User: The target is small ribosomal subunit protein bS16 from Fusobacteriota.

Target sequence: MIKLRLTRFGRKKVPFYRIAAMEVLTKRDGKPVAYVGTYNPLLAENNVVLNEEEILRFLSNGAQPTRTVKSLLEKAGVWAKFEDSKKK

Starting nanobody: QVQLQESGGGLVQAGGSLRLSCAASGTISDIVFMGWYRQAPGKERELVAGILNRHETYYADSVKSRFTISRDNAKNTVYLQMNSLKPEDTAVYYCAAKKGIFSFNYYWGQGTQVTVSS

Predicted starting complex, target first:
């Protein structure tokens, strides 16, 4: 089971996040399978960058986003594309 | 639900100082971020300085040693002390607030003009 979740990036006091694809129940230092996006809450515009192709691939393979990540995908229009891909 | 009132802008010569104030009112108990953004003509609005979770400060590299953000929690007011001002700092300065770190929406003030003459 793969989850898509936000992880805080870096050691400095920088409120910067990455969207990580992570295996559920893994204990191996919490290393993700992949990073598929970024979120910088301090930018007024263009504060979300998504690797849409990778995200859609993970979603098609059954990956489950957290509530927060799903909200980001909905806002960016990626969730709608995923829903449309299921109709074909 | 949140009102932001800015003050302290104006005209100043290069090398001078200004102090901006932004008072928040309304449903403000759940604000997690307050900060200052600026927009010069023909440019996008950029972050200048911010306070996250009432204590974590963040600065744009272009202002890091010259500007200081602070917060008076009793007055729900943030201040931007701007020292060693340069003509490049000329912009409309906007106060902004966010209620959630993952909210896409900001509350914005009306803006205050800062003009730095050479």
């Amino acid at each position: 089971m793969i989850k898509l979740r936000l992880t805080r990036f870096g050691r400095k006091k920088v409120p910067f996040y990455r969207i990580a694809a992570m295996e559920v129940l893994t204990k191996r230092d919490g290393k993700p399978v992949a990073y598929v996006g970024t979120y910088n809450p301090l930018l007024a515009e263009n504060n979300v960058v998504l690797n849409e192709e990778e995200i859609l691939r993970f979603l098609s393979n059954g990956a489950q986003p957290t509530r927060t990540v799903k909200s980001l995908l909905e806002k960016a229009g990626v969730w709608a594309k995923f829903e449309d891909s299921k109709k074909k | 639900q949140v009102q932001l009132q800015e003050s302290g802008g104006g005209l100043v010569q290069a090398g001078g100082s200004l102090r901006l104030s932004c008072a928040a009112s309304g449903t403000i108990s759940d604000i997690v971020f307050m900060g200052w953004y600026r927009q010069a003509p023909g440019k996008e609005r950029e972050l200048v300085a911010g306070i996250l979770n009432r204590h974590e400060t963040y600065y744009a590299d272009s202002v890091k040693s010259r500007f200081t953000i602070s917060r008076d929690n009793a007055k729900n007011t943030v201040y931007l002390q701007m020292n060693s001002l340069k003509p490049e700092d000329t912009a409309v300065y906007y106060c902004a607030a966010k209620k959630g770190i993952f909210s896409f929406n900001y509350y914005w003030g009306q803006g205050t003009q800062v003009t730095v003459s050479s």

Advisor: All structures and binding effects here are predictions from computer-modelled interfaces, not measurements.

User: Numbering each chain sequentially, what do the nanobody mutations p.Phe33Tyr and p.Tyr106Phe do?

Advisor: Predicted binding is stronger, making this candidate the running best. The starting nanobody cannot be placed reliably on the target, whereas now Tyr33 in CDR1 rests against target Leu42, and Phe106 in CDR3 against target Leu42 and Leu43. Aromatic rings plausibly suit these nonpolar loop residues, though neither mutation can be credited alone.

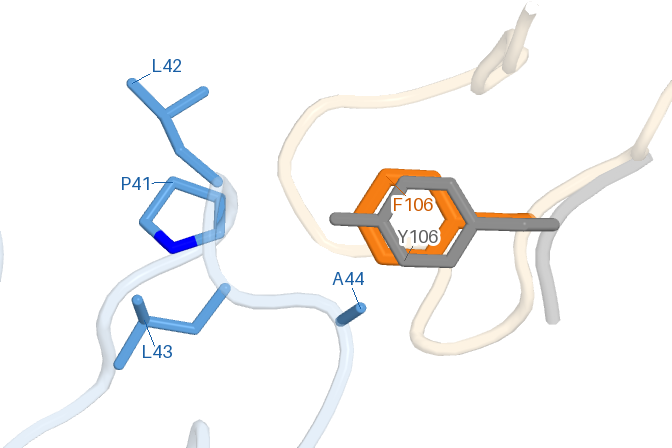
The p.Tyr106Phe site, with the old side chain gray, the new one orange, and target Pro41, Leu42, Leu43 and Ala44 blue. These views use one predicted model apiece and draw its polar contacts as dashes; the text follows the consensus of the predictions, so the two can differ.

User: What about p.His55Gly, p.Phe102Leu and p.Phe104Thr?

Advisor: They strengthen predicted binding and are carried forward. In CDR3, Leu102 keeps phenylalanine's packing against target Leu6 and Tyr17, gives up that against Tyr39 and Thr68, and adds a backbone hydrogen bond to Tyr39. Thr104 hydrogen-bonds to Ser71 and Lys75 on a target helix, where phenylalanine only packed, so a small polar residue may fit better. Position 55 in CDR2 has no lasting contact either way.

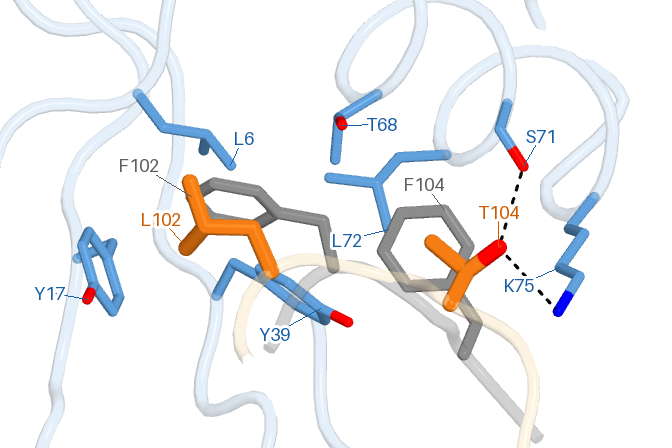
Mutations p.Phe104Thr and p.Phe102Leu beside target Leu6, Tyr17, Tyr39, Ser71 and Lys75.

User: And p.Lys98Leu with p.Ser103Ala?

Advisor: Predicted binding is far weaker, so the running best stands. Binder Lys98 had hydrogen-bonded to the backbone of target Pro41, and binder Ser103 had a backbone bond to target Tyr39. Leucine's side chain cannot hydrogen-bond, which may matter, but this candidate has no dependable placement to inspect.

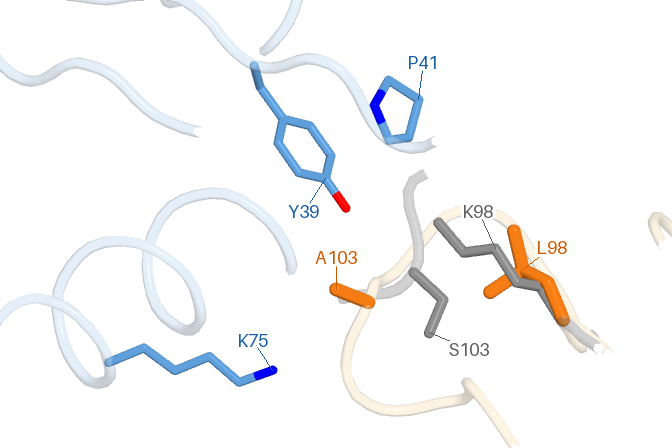
Mutations p.Ser103Ala and p.Lys98Leu overlaid on the earlier pose, near target Tyr39, Pro41 and Lys75.

User: How do p.Ile28Thr, p.Ile101Trp and p.Asn105Asp fare?

Advisor: Predicted binding is about the same, and they are not kept. In CDR3, Ile101 only grazed target Pro41 and Leu42, while Trp101 covers both, reaches Pro15 and hydrogen-bonds to Tyr17. Binder Asp105 turns a faint contact with target Lys75 into a salt bridge, and binder position 28 stays off the interface. The added contacts leave the flat result unexplained.

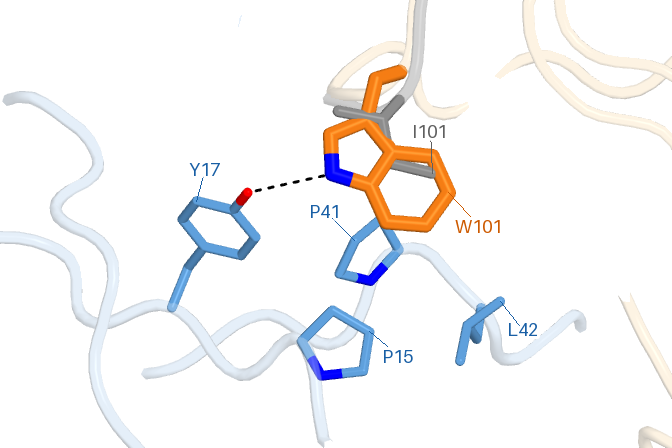
Mutation p.Ile101Trp among target Pro15, Tyr17, Pro41 and Leu42.

User: What if p.Ile101Trp and p.Asn105Asp come with p.Ser103Asp?

Advisor: Again predicted binding is essentially unchanged, and the running best stays. Trp101 and Asp105 repeat their new contacts, and Asp103 keeps serine's backbone bond to target Tyr39. Losses may offset the gains: binder Arg45 leaves target Ala44, and binder Thr104 loses its backbone bond to target Lys75.

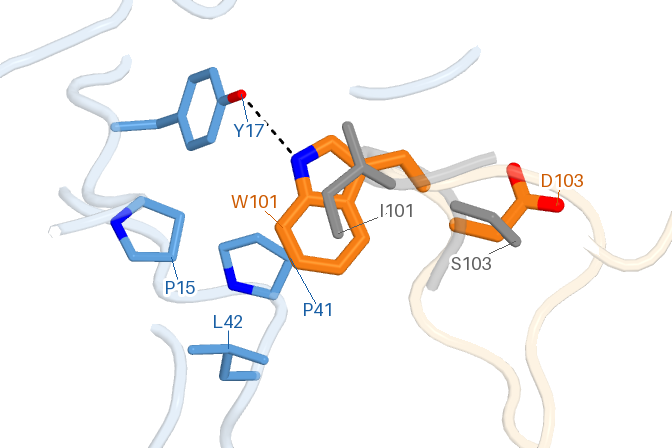
Mutations p.Ile101Trp and p.Ser103Asp with target Pro15, Tyr17, Pro41 and Leu42.

User: What comes of p.Tyr58Trp, p.Leu102Trp and p.Ser103Thr?

Advisor: Much weaker predicted binding rules them out. Tyr58 in CDR2 had lain against target Lys13, Pro15 and Leu42, and Leu102 against the target's strand residues Leu6 and Tyr17. Tryptophan may be too bulky at either site, but the modelled complex is too uncertain to tell.

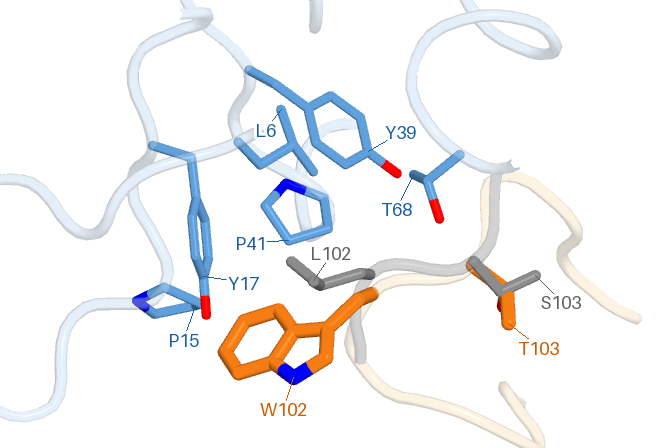
Mutations p.Leu102Trp and p.Ser103Thr near target Leu6, Tyr17, Tyr39 and Thr68.

User: How about p.Val32Leu, p.Ile101Trp and p.Ser103Asp?

Advisor: This candidate has stronger predicted binding and becomes the running best. Replacing isoleucine's light touch, Trp101 spreads over target Pro15, Tyr17, Pro41 and Leu42, a ring-rich patch that should suit it, and forms a backbone bond to Tyr39. Binder Leu102 and Asp103 lose their bonds to that tyrosine, while binder Lys98 gains one. Leu32 in CDR1 makes no stable contact, so it is unclear why this combination outperforms the similar one with Asp105.

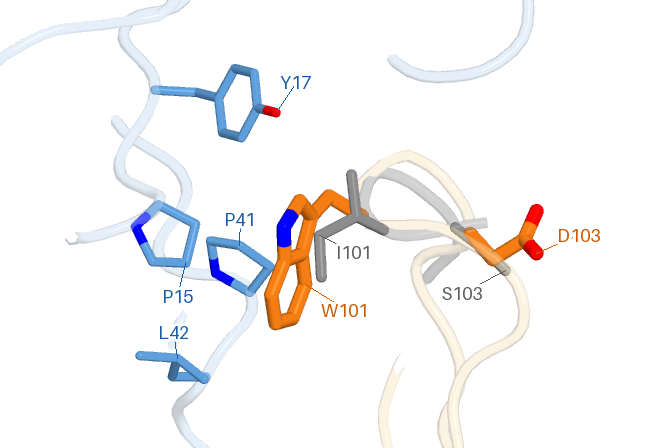
Target Pro15, Tyr17, Pro41 and Leu42 in a view of p.Ile101Trp and p.Ser103Asp.

User: What do p.Tyr58Leu, p.Asp103Trp and p.Thr104Val do?

Advisor: They weaken predicted binding and are dropped. Trp103 gains packing against target Tyr39, Thr68 and Leu72, but Val104 loses threonine's hold on the helix, including the hydrogen bonds to target Ser71 and Lys75. Leu58 keeps only target Leu42, giving up Pro15 and a bond to the Lys13 backbone. These losses probably outweigh the gain.

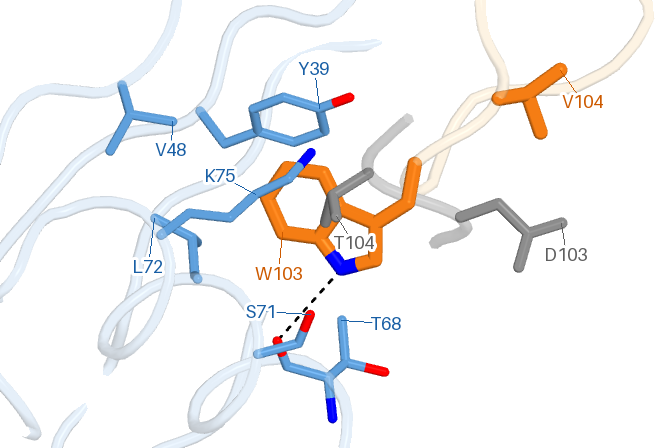
Mutations p.Asp103Trp and p.Thr104Val beside target Tyr39, Thr68, Ser71, Leu72 and Lys75.

User: And p.Tyr33Glu, p.Tyr58Arg and p.Asn105Glu?

Advisor: Predicted binding becomes far weaker, and none is kept. Both tyrosines had leaned on target Leu42, and Asn105 had hydrogen-bonded to target Lys75. No trustworthy arrangement emerges, perhaps because charged groups are costly to bury against a leucine.

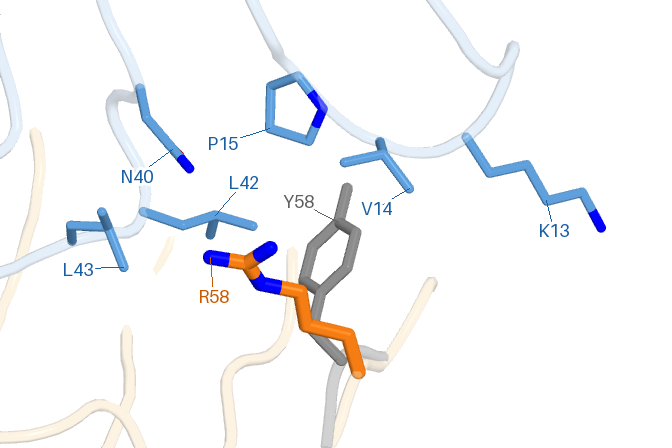
Mutation p.Tyr58Arg superimposed on the earlier pose, near target Lys13, Pro15 and Leu42.

User: What happens with p.Tyr58Met, p.Asn105Arg and p.Phe106Leu?

Advisor: The running best holds, as predicted binding is much weaker. Met58 merely brushes target Leu42, lacking tyrosine's ring and hydroxyl. Arg105 loses the bond to target Lys75, possibly through repulsion between positive charges. Binder position 106 touches the target only lightly before and after.

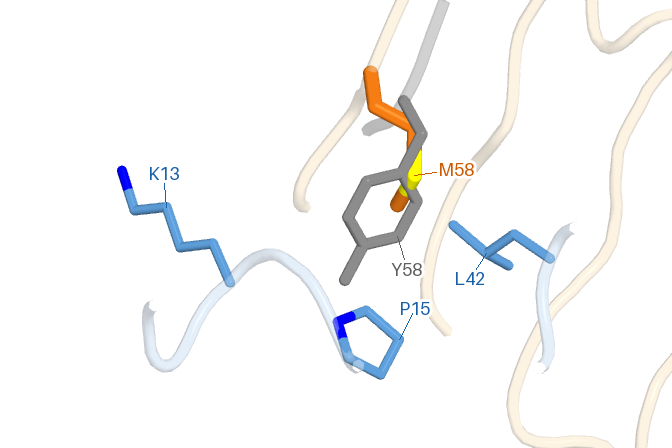
Mutation p.Tyr58Met with target Lys13, Pro15 and Leu42.

User: How does p.Tyr33Asp with p.Leu102Ser compare?

Advisor: Its predicted binding is far weaker, so it is set aside. Tyr33 had covered target Leu42, and Leu102 target Leu6 and Tyr17. Short polar replacements would probably cover these surfaces poorly, although this candidate's position on the target is unresolved.

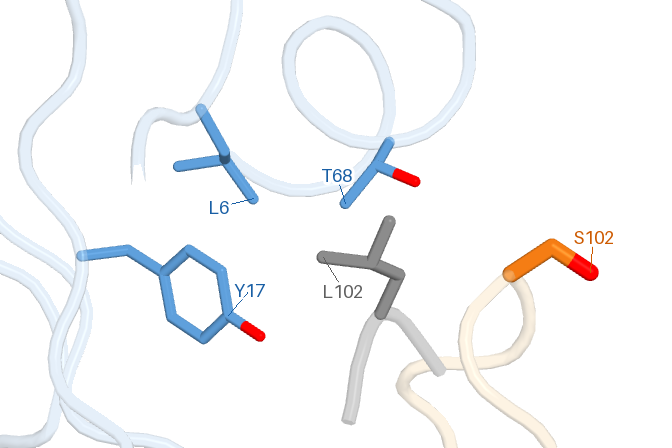
Mutation p.Leu102Ser laid over the earlier pose, beside target Leu6, Tyr17 and Thr68.

User: And p.Leu102Lys with p.Thr104His?

Advisor: Predicted binding weakens sharply, and neither is retained. Lys102 still meets target Leu6 but loses Tyr17 and a backbone bond to Thr68. His104 lies against target Tyr39 and Lys75 without threonine's hydrogen bonds. Both the charge on a nonpolar patch and the missing bonds could contribute.

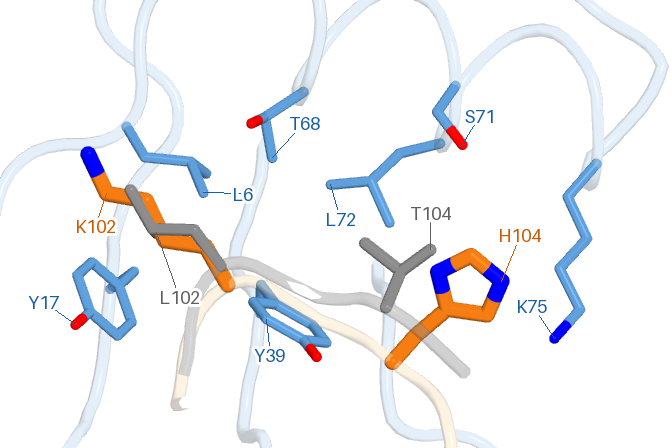
Mutations p.Thr104His and p.Leu102Lys among target Leu6, Tyr17, Tyr39, Ser71 and Lys75.

User: What about p.Leu102Ile and p.Asp103Thr?

Advisor: This pair gives much weaker predicted binding and is discarded. Ile102 contacts target Leu6 and Thr68 but no longer Tyr17, while Thr103, like aspartate, skims target Tyr39. Binder Lys98 also loses its bond to that tyrosine. Both new side chains branch next to the backbone, which may reshape CDR3.

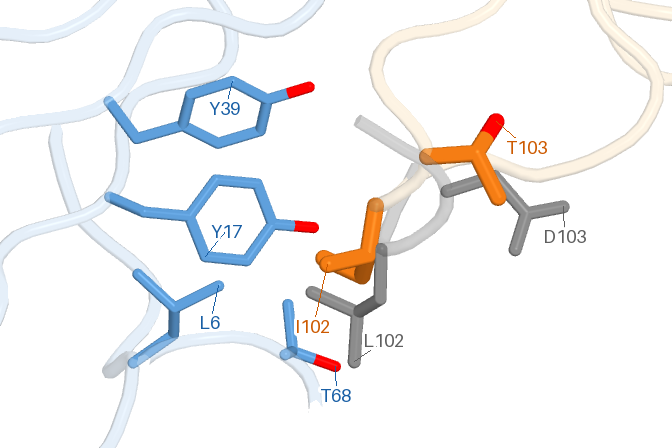
Mutations p.Leu102Ile and p.Asp103Thr near target Leu6, Tyr17, Tyr39 and Thr68.

User: What follows from p.Lys98Leu and p.Asn105Tyr?

Advisor: Far weaker predicted binding leaves the running best in place. Lys98 had hydrogen-bonded to target Tyr39, and Asn105 to target Lys75. As with the earlier Leu98 candidate, no reliable complex appears, which suggests the lysine matters without isolating its effect.

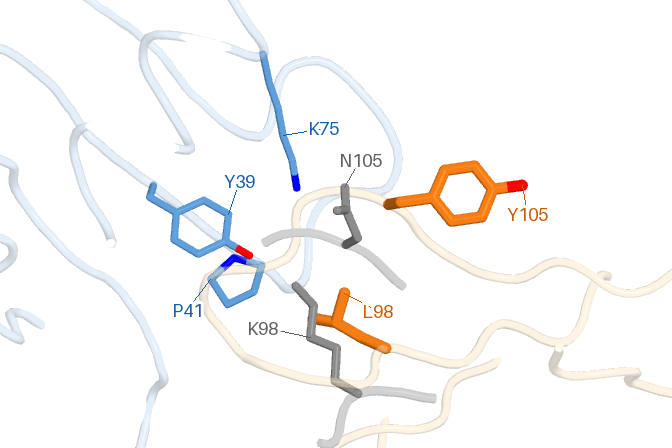
Mutations p.Lys98Leu and p.Asn105Tyr with target Tyr39, Pro41 and Lys75.

User: How do p.Gly100Ser and p.Asn105Asp fare?

Advisor: Predicted binding is stronger, and both join the running best. Asp105 replaces asparagine's hydrogen bond to target Lys75 with a salt bridge. Ser100, like glycine, has no persistent contact but might stiffen CDR3. The same bridge appeared in earlier candidates without a net gain, so it cannot take sole credit.

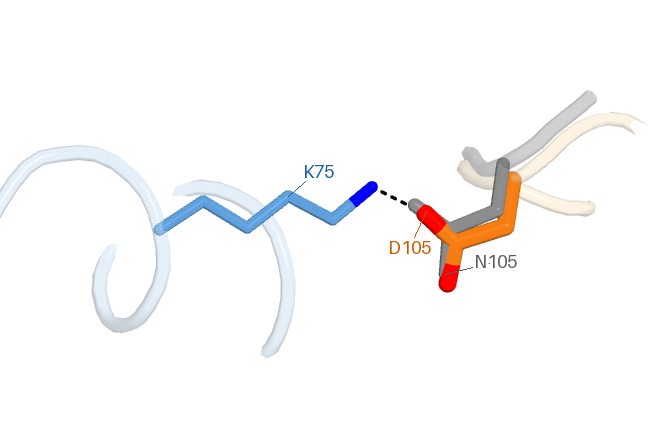
Mutation p.Asn105Asp beside target Lys75.

User: What do p.Tyr33His, p.Leu102Phe and p.Asp105Lys do?

Advisor: They make predicted binding much weaker and are not adopted. His33 still meets target Leu42, and Phe102 still covers target Leu6 and Tyr17, though without the backbone bond to Thr68. Lys105 loses the salt bridge to target Lys75, making the charge reversal a plausible contributor.

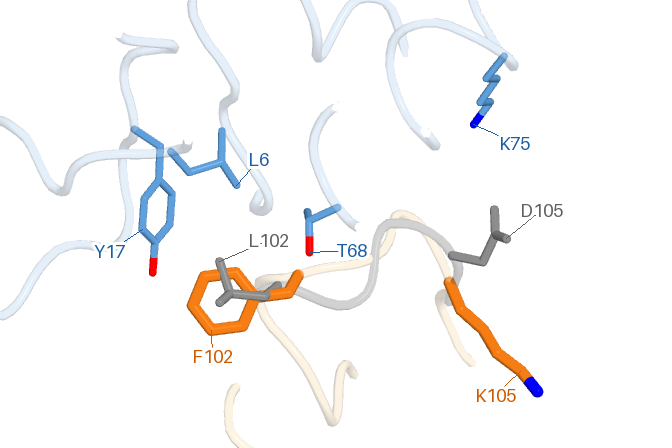
Mutations p.Leu102Phe and p.Asp105Lys near target Leu6, Tyr17, Thr68 and Lys75.

User: And p.Glu56Trp, p.Trp101Val and p.Asp105Trp?

Advisor: Predicted binding is far weaker, so nothing carries forward. Of tryptophan's broad patch, Val101 retains only target Pro41, and Trp105 trades the salt bridge for a glancing contact. In CDR2, position 56 moves from target Lys13 to Pro15 and Leu42, perhaps displacing binder Tyr58, which loses target Lys13 and Pro15.

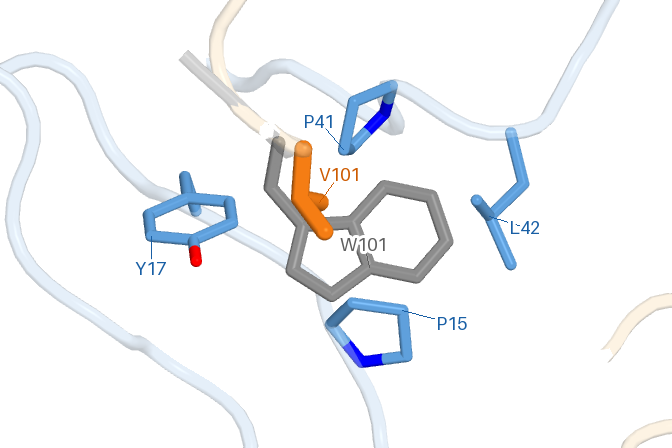
Mutation p.Trp101Val among target Pro15, Tyr17, Pro41 and Leu42.

User: What about p.Glu56Tyr, p.Lys98Leu and p.Leu102Asn?

Advisor: With much weaker predicted binding, this candidate is dropped. Glu56 had rested against target Lys13, Lys98 had bonded to target Tyr39 and Pro41, and Leu102 had covered target Leu6 and Tyr17. Changing the chemistry at any of these could hurt, but the new contacts cannot be modelled with confidence.

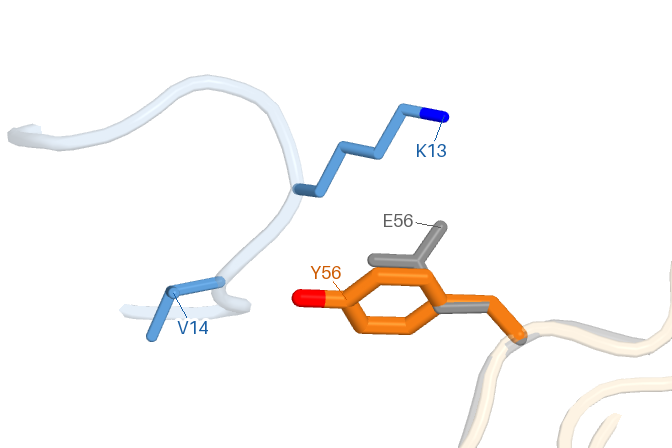
Mutation p.Glu56Tyr overlaid on the earlier pose, beside target Lys13 and Val14.

User: How about p.Glu56Asp, p.Lys98Tyr and p.Thr104Trp?

Advisor: Predicted binding weakens greatly, and the running best is unchanged. Asp56 shortens the side chain beside target Lys13, while large rings replace the residues bonding to target Tyr39, Pro41, Ser71 and Lys75. Crowding and lost bonds are plausible causes, though no dependable structure shows them.

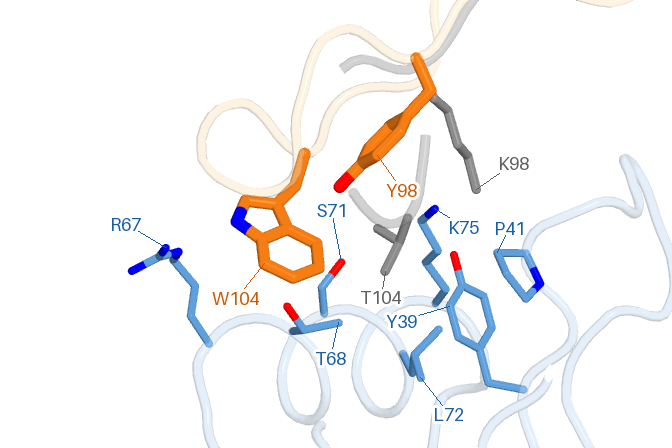
Mutations p.Thr104Trp and p.Lys98Tyr placed on the earlier pose, near target Tyr39, Pro41, Ser71 and Lys75.

User: Which design is best overall?

Advisor: It is this nanobody: QVQLQESGGGLVQAGGSLRLSCAASGTISDILYMGWYRQAPGKERELVAGILNRGETYYADSVKSRFTISRDNAKNTVYLQMNSLKPEDTAVYYCAAKKSWLDTDFYWGQGTQVTVSS

It carries p.Val32Leu, p.Phe33Tyr, p.His55Gly, p.Gly100Ser, p.Ile101Trp, p.Phe102Leu, p.Ser103Asp, p.Phe104Thr, p.Asn105Asp and p.Tyr106Phe. Predicted binding is far stronger than at the start, with moderate confidence in the modelled interface.

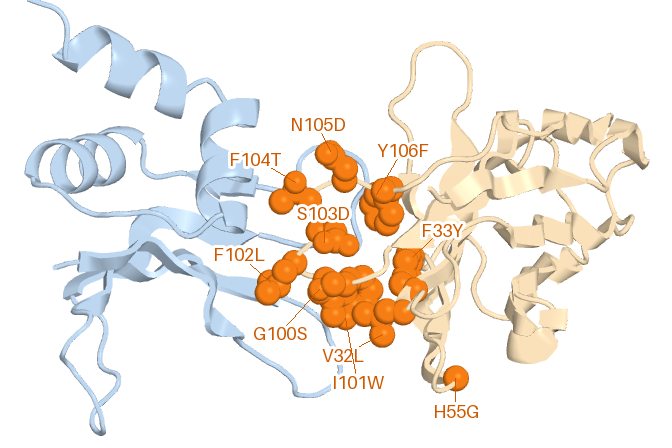
The whole final complex, with the target pale blue, the binder pale orange and the mutated side chains as orange spheres.

User: What does this target want from a binder?

Advisor: The predictions favor a CDR3 that combines nonpolar packing with well-placed polar groups. That means a broad aromatic, Trp101, over target Pro15, Tyr17, Pro41 and Leu42, and a nonpolar Leu102 against target Leu6 and Tyr17. Binder Lys98 hydrogen-bonds to target Tyr39 and Pro41, the small Thr104 bonds to target Ser71 and Lys75, and the acidic Asp105 pairs with that lysine.

Binder Tyr33, Tyr58 and Phe106 surround target Leu42 with rings, while framework residues Tyr37, Glu44, Arg45 and Trp108, never varied, line the target loop from Leu42 to Asn46.

Because the mutations come in groups, single-position preferences are inferences. Still, the predictions argue against acids at binder position 33, replacing Tyr58 or Lys98, shrinking Trp101, polar or differently shaped residues at 102, rings or loss of the hydroxyl at 104, and positive or bulky side chains at 105.